A phenylalanine, set on a helix among polar neighbours, marked the surface examined here on a MarR family EPS-associated transcriptional regulator from Comamonadaceae. The binder was a nanobody (VHH), numbered sequentially along its chain like the target, without an antibody scheme. All structures and changes in binding were computed predictions, and none was measured experimentally.

Target sequence: MTAIAPFAAANVDAAAADQALHLEIHFKVMGLLQAKPDMSQRQMAKALGLSLGKTNFCVQALLAKGWLKLQNFSGNANKQAYAYLLTPEGIANKAQLTTRFLQRKQQEYVLLKAEIEALQREASSALQSHQSQP

Starting nanobody, the initial lead: EVQLQASGGGLVQAGGSLRLSCAASRSSFRIIIMGWYRQAPGKQRELVASITDDGDANYPDSVKGRFAISRDNAENTVYLQMNSLKPEDTAVYYCNTINEDDEQFWGQGTQVTVSS

Trial 1 made the replacement D102F in CDR3. The binder's Asp102 lay against target Ser40 and hydrogen bonded to target Tyr84 and the backbone of Gln41. The change was expected to reduce affinity. The variant could not be placed reliably, but a phenyl ring cannot make the carboxylate's hydrogen bonds, which probably explained the loss.

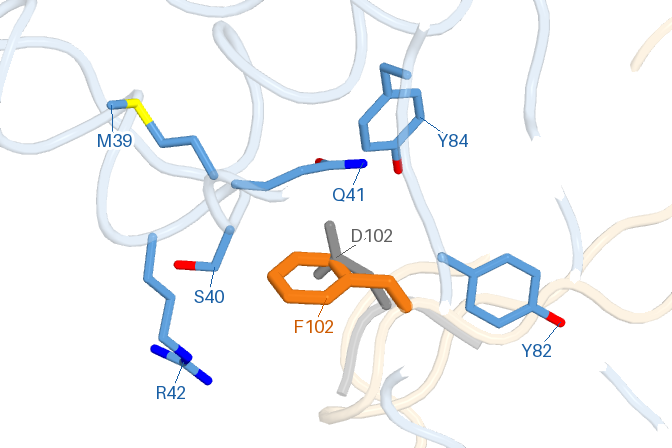
D102F, with the old side chain in gray, the new one in orange and target residues, including Ser40, Gln41 and Tyr84, in blue. Here and below, any dashes link polar atoms that lie close in one sampled model; the text goes by what most predictions agree on, which may be fewer bonds.

Trial 2 combined I33V in CDR1 with S50A and D56L in CDR2. Ile33 rested on target Leu52 and Asn56, Ser50 grazed target Asn56, and the binder's Asp56 hydrogen bonded to target Ser51. Together the replacements were expected to reduce affinity. No dependable pose emerged. A lost hydrogen bond or thinner packing may have contributed, although the effects could not be separated.

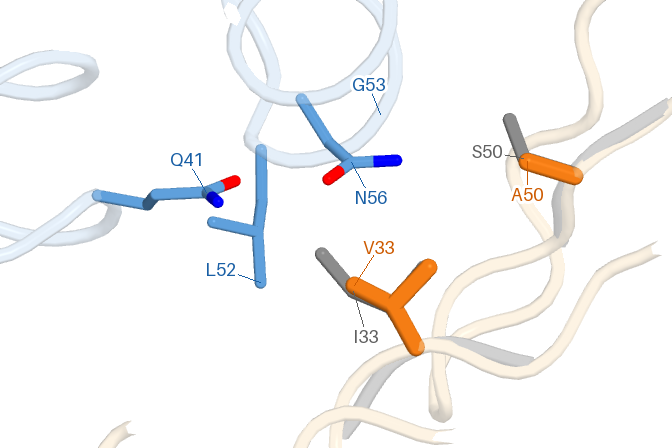
I33V and S50A, laid onto the earlier design's pose, near target Gln41, Leu52 and Asn56.

Trial 3 introduced T52V in CDR2 with I98G and Q104V in CDR3. The binder's Thr52 sat against target Leu52. Ile98 lightly touched target Gln41, Asn56 and Gln60, while Gln104 skimmed target Gln60, Leu70 and Tyr84. Reduced affinity was predicted. The new arrangement was uncertain, and the modest contacts of the old residues did not identify a cause.

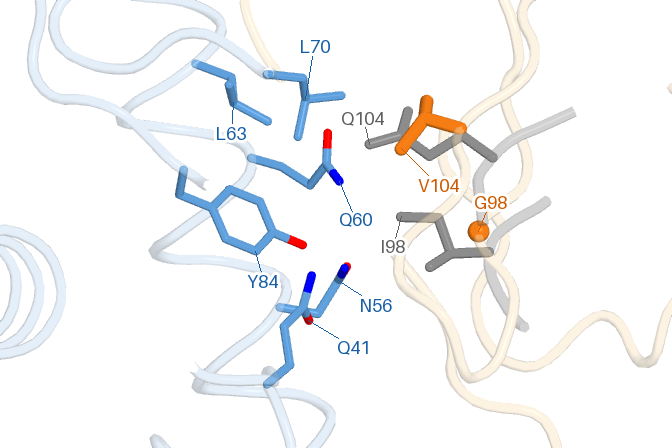
Q104V and I98G beside target Gln41, Asn56, Gln60, Leu70 and Tyr84.

Trial 4 tested I33L alone, at the CDR1 residue that met target Leu52 and Asn56. Affinity was expected to stay about the same, and the replacement was not kept. Although the leucine's contacts were unresolved, an aliphatic side chain of equal size appeared to be tolerated.

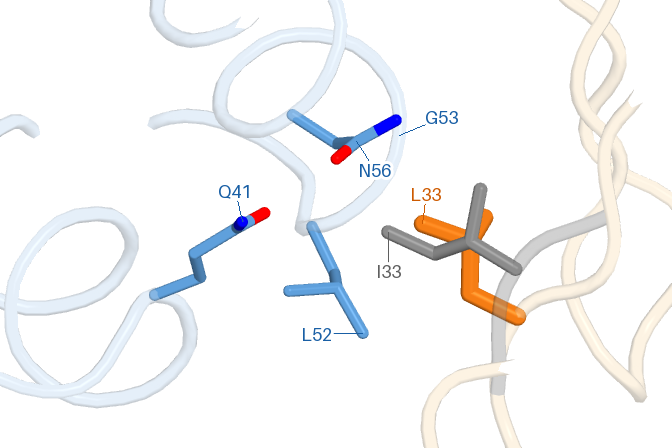
I33L with target Gln41, Leu52, Gly53 and Asn56.

Trial 5 made Y59I in CDR2, where the tyrosine only brushed target Phe57. Predicted affinity was essentially unchanged, so the starting design remained the current lead. No reliable pose was obtained, but the outcome was consistent with a peripheral side chain that contributed little.

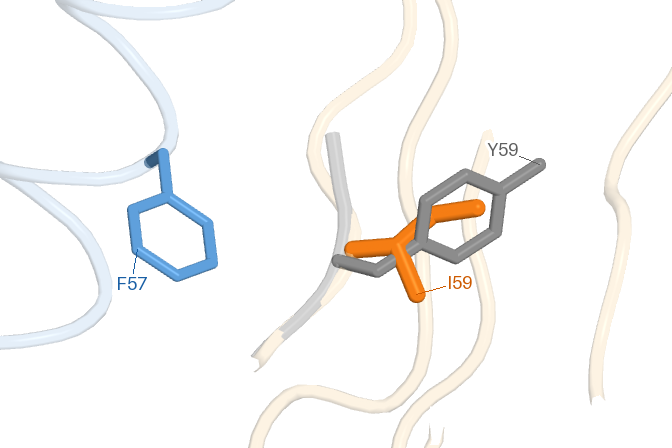
Y59I, superimposed on the earlier design's pose, next to target Phe57.

Trial 6 brought together R30N, I32Y and D56Y. In CDR1, Arg30 lay near the like charge of target Arg42, and Ile32 leaned on target Arg42 and Leu52. In CDR2, Asp56 held its hydrogen bond to target Ser51. The set was expected to reduce affinity, and its position on the target was poorly defined. Any relief of charge repulsion may have been outweighed by the added bulk or the lost hydrogen bond.

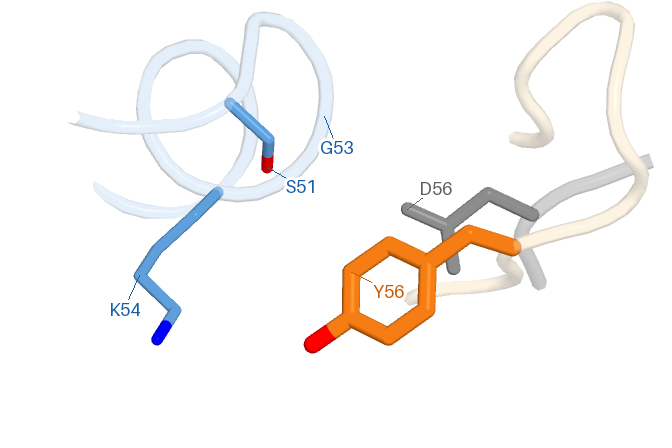
D56Y beside target Ser51, Gly53 and Lys54.

Trial 7 examined S50L, replacing the small CDR2 residue at the edge of target Asn56. This replacement was expected to reduce affinity. The model gave no trustworthy contacts, but a branched hydrocarbon was plausibly a poor neighbour for the target's polar amide.

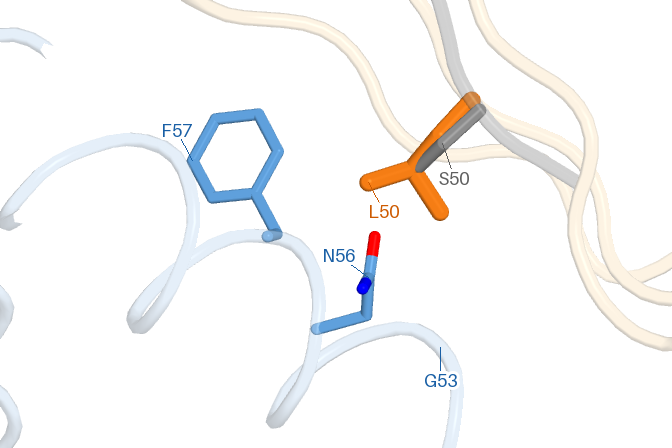
S50L near target Gly53, Asn56 and Phe57.

Trial 8 made N58Y in CDR2. Asn58 hydrogen bonded to the backbone of target Gly53 and lay against target Phe57. The replacement was expected to enhance affinity, and the variant became the current lead. Tyr58 rested on target Phe57 and Gln60, and the nanobody shifted. Binder Ile33 now reached target Gln41, while binder Ser50 formed a hydrogen bond with target Asn56 and binder Thr52 settled against that same residue. In the framework, Tyr37 lost its hydrogen bond and packing with target Gln60, and Leu47 left target Phe57. The broad aromatic ring probably covered this helix face better than the small amide had, though the rearrangement may also have contributed.

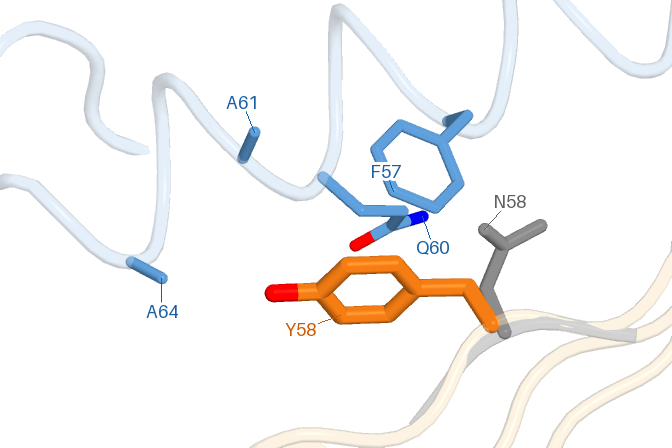
N58Y, with the old binder laid onto the new pose, beside target Phe57, Gln60, Ala61 and Ala64.

Trial 9 altered CDR3 with I98D, E103Y and F105W. In the current lead, Ile98 made glancing contact with target Tyr82 and Tyr84, Glu103 lay along target Lys79 and formed a salt bridge with it, and Phe105 touched target Asn78 and Lys79. The combination was expected to enhance affinity greatly, and all three replacements were carried forward. Tyr103 spread across target Lys79, Gln80 and Ala81, and Trp105 lay against Lys79. Asp98 remained marginal, and binder Thr52 lost its contact with target Asn56. Large aromatic rings can cover a lysine's hydrocarbon stem and the adjoining backbone, so wider coverage of this target loop may have outweighed the salt bridge. No single replacement could be credited.

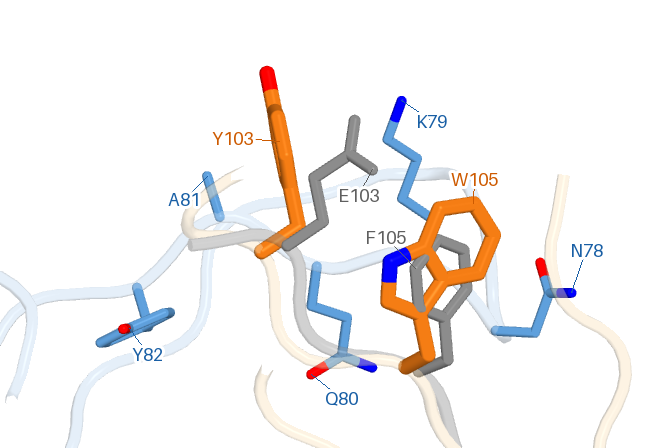
E103Y and F105W alongside target Asn78, Lys79, Gln80, Ala81 and Tyr82.

Trial 10 paired I32D with S50N. Ile32 at this stage contacted target Leu52, and Ser50 hydrogen bonded to target Asn56. Enhanced affinity was predicted, and both replacements entered the current lead. Asp32 lay against target Arg42 in a salt bridge, while Asn50 preserved the hydrogen bond to Asn56. Arg42 also gained a salt bridge with binder Asp53, gave up one with binder Asp102, and again lay near binder Arg30. An acidic patch around the target arginine was a likely source of the gain, although the contribution of S50N was not isolated.

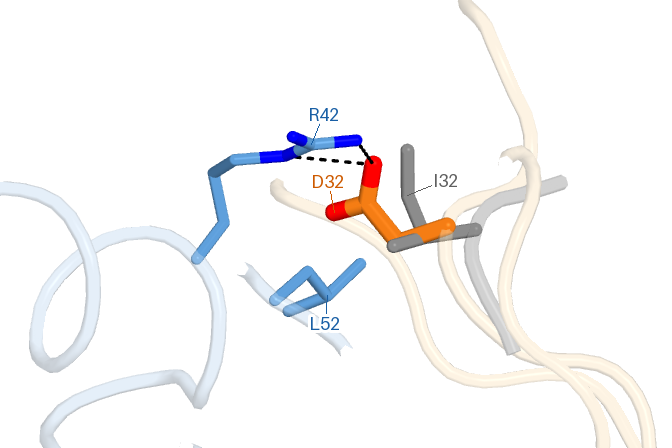
I32D with target Arg42 and Leu52.

Trial 11 tested T52Q, at the CDR2 threonine that sat against target Leu52. The replacement was expected to reduce affinity sharply. No credible pose remained, which suggested that the longer, more flexible glutamine could not reproduce the close fit of threonine against this helix.

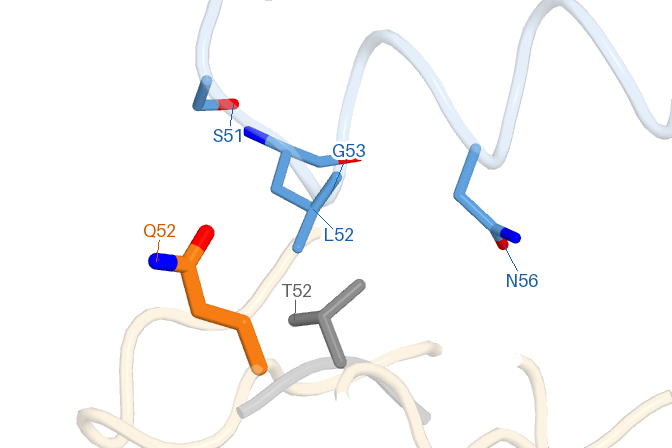
T52Q near target Ser51, Leu52, Gly53 and Asn56.

Trial 12 comprised Y58N, E100D and W105F. Tyr58 covered target Phe57 and Gln60, Glu100 in CDR3 had no consistent target partner, and Trp105 lay on target Lys79. A large reduction in affinity was predicted. Asn58 touched Gln60 but no longer Phe57, Asp100 grazed target Ser40 and Gln43, and Phe105 still met Lys79. Elsewhere, binder Ile33 gained contact with target Asn56, and binder Asp102 formed a main-chain hydrogen bond with target Tyr82 while approaching the like charge of target Asp38. Removal of the ring at position 58 probably mattered, in line with trial 8, but the other replacements may have shared in the loss.

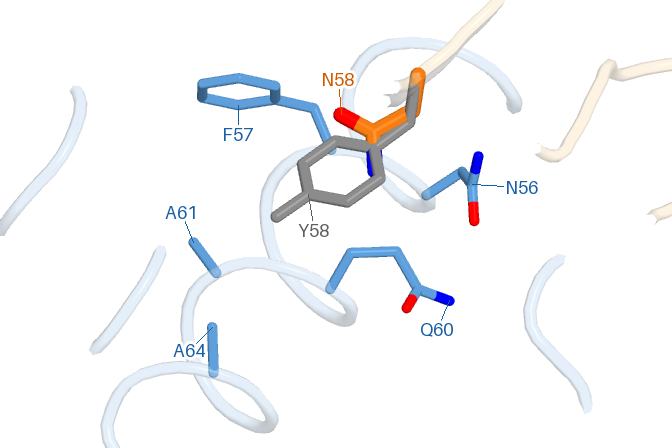
Y58N beside target Asn56, Phe57, Gln60, Ala61 and Ala64.

Trial 13 combined D98G and Q104N in CDR3. Asp98 lightly touched target Gln41 and Tyr84. Gln104 by now hydrogen bonded to target Asn72, paired its backbone with that of target Gln80, and rested on target Tyr82. The pair was expected to reduce affinity markedly, and the complex could not be modelled with confidence. The shorter amide may have fallen short of Asn72, or glycine may have loosened CDR3.

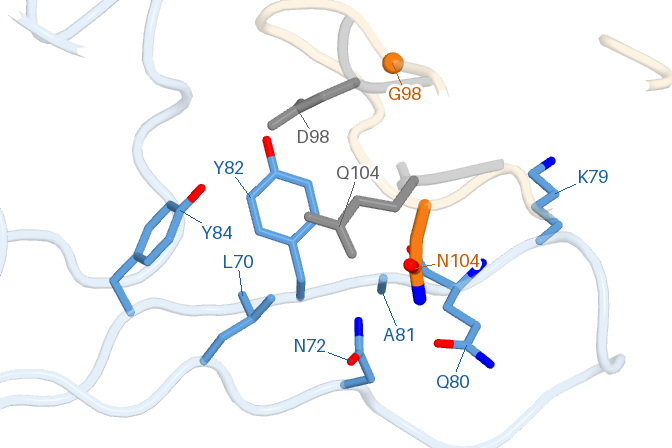
Q104N and D98G, laid onto the earlier design's pose, near target Asn72, Gln80, Tyr82 and Tyr84.

Trial 14 made N50K, at the CDR2 residue that hydrogen bonded to target Asn56. The change was expected to reduce affinity. Lys50 lay against target Gln60, and the hydrogen bond was gone. Taken with the earlier leucine, this suggested that the position suited a short polar side chain able to pair with Asn56.

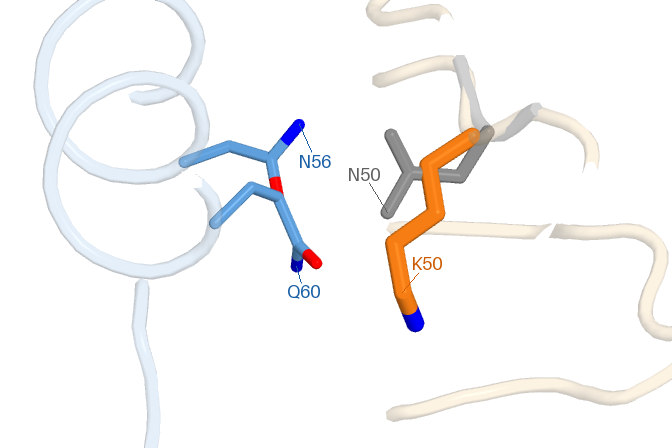
N50K with target Asn56 and Gln60.

Trial 15 joined R30Q to T52K. Arg30 stood close to the positive charge of target Arg42, and Thr52 contacted target Leu52. Predicted affinity was greatly reduced, and the variant had no well-defined placement. A long side chain at position 52 was a plausible cause, given trial 11, so the value of removing the charge at position 30 remained unknown.

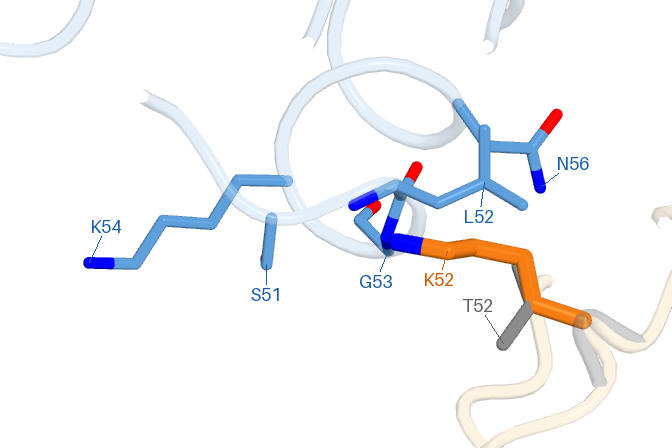
T52K, superimposed on the earlier design's pose, near target Ser51, Leu52, Lys54 and Asn56.

Trial 16 coupled T52Y with Q104T. Thr52 lay on target Leu52, while Gln104 engaged target Asn72, Tyr82 and the backbone of Gln80. These replacements were expected to reduce affinity substantially. The new contacts could not be established. Tyrosine may have crowded the helix and threonine may have lacked glutamine's reach, but their effects were not distinguished.

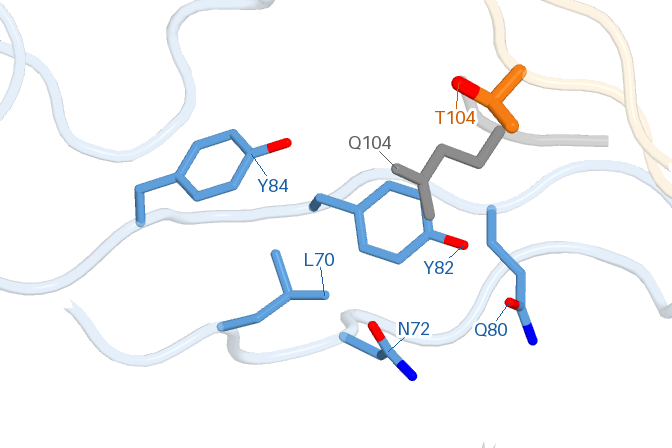
Q104T beside target Leu70, Asn72, Gln80, Tyr82 and Tyr84.

The best design overall was that of trial 10, which carried I32D, S50N, N58Y, I98D, E103Y and F105W. Its interface was modelled with confidence, and its predicted affinity was far higher than that of the starting nanobody.

Final sequence: EVQLQASGGGLVQAGGSLRLSCAASRSSFRIDIMGWYRQAPGKQRELVANITDDGDAYYPDSVKGRFAISRDNAENTVYLQMNSLKPEDTAVYYCNTDNEDDYQWWGQGTQVTVSS

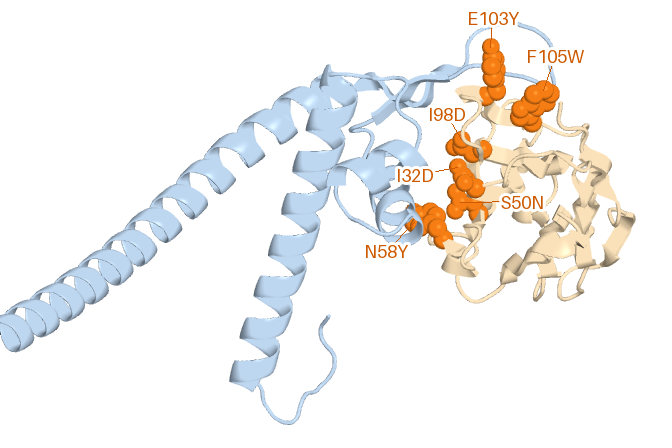
The whole final complex, with the target in pale blue, the binder in pale orange and the side chains that differ from the start as orange spheres.

The predictions favored a binder that met the target's helices with CDR1 and CDR2 and its loop and strands with CDR3. The clearest individual gain came from tyrosine at binder position 58, lying over target Phe57 and Gln60, with framework Leu47 also against Gln60. Nearby, the favored binder residues were a compact threonine at 52 against target Leu52, a short hydrogen-bonding side chain at 50 facing target Asn56, and an aliphatic one at 33 beside target Gln41 and Leu52. Aspartates at 32 and 53 complemented target Arg42.

In CDR3, the predictions favored large aromatic residues at 103 and 105 around target Lys79, and glutamine at 104 reaching target Asn72 and Tyr82. The backbones of binder Gln104 and Trp106 paired with those of target Gln80 and Asn78, respectively. These CDR3 preferences, like that at position 32, rested on grouped replacements and were less certain. The changes to avoid, as modelled, were long or bulky side chains at binder position 52, leucine or lysine at 50, and loss of the ring at 58. Glycine at 98 and shorter side chains at 104 also warranted caution, since they appeared only in combinations expected to reduce affinity.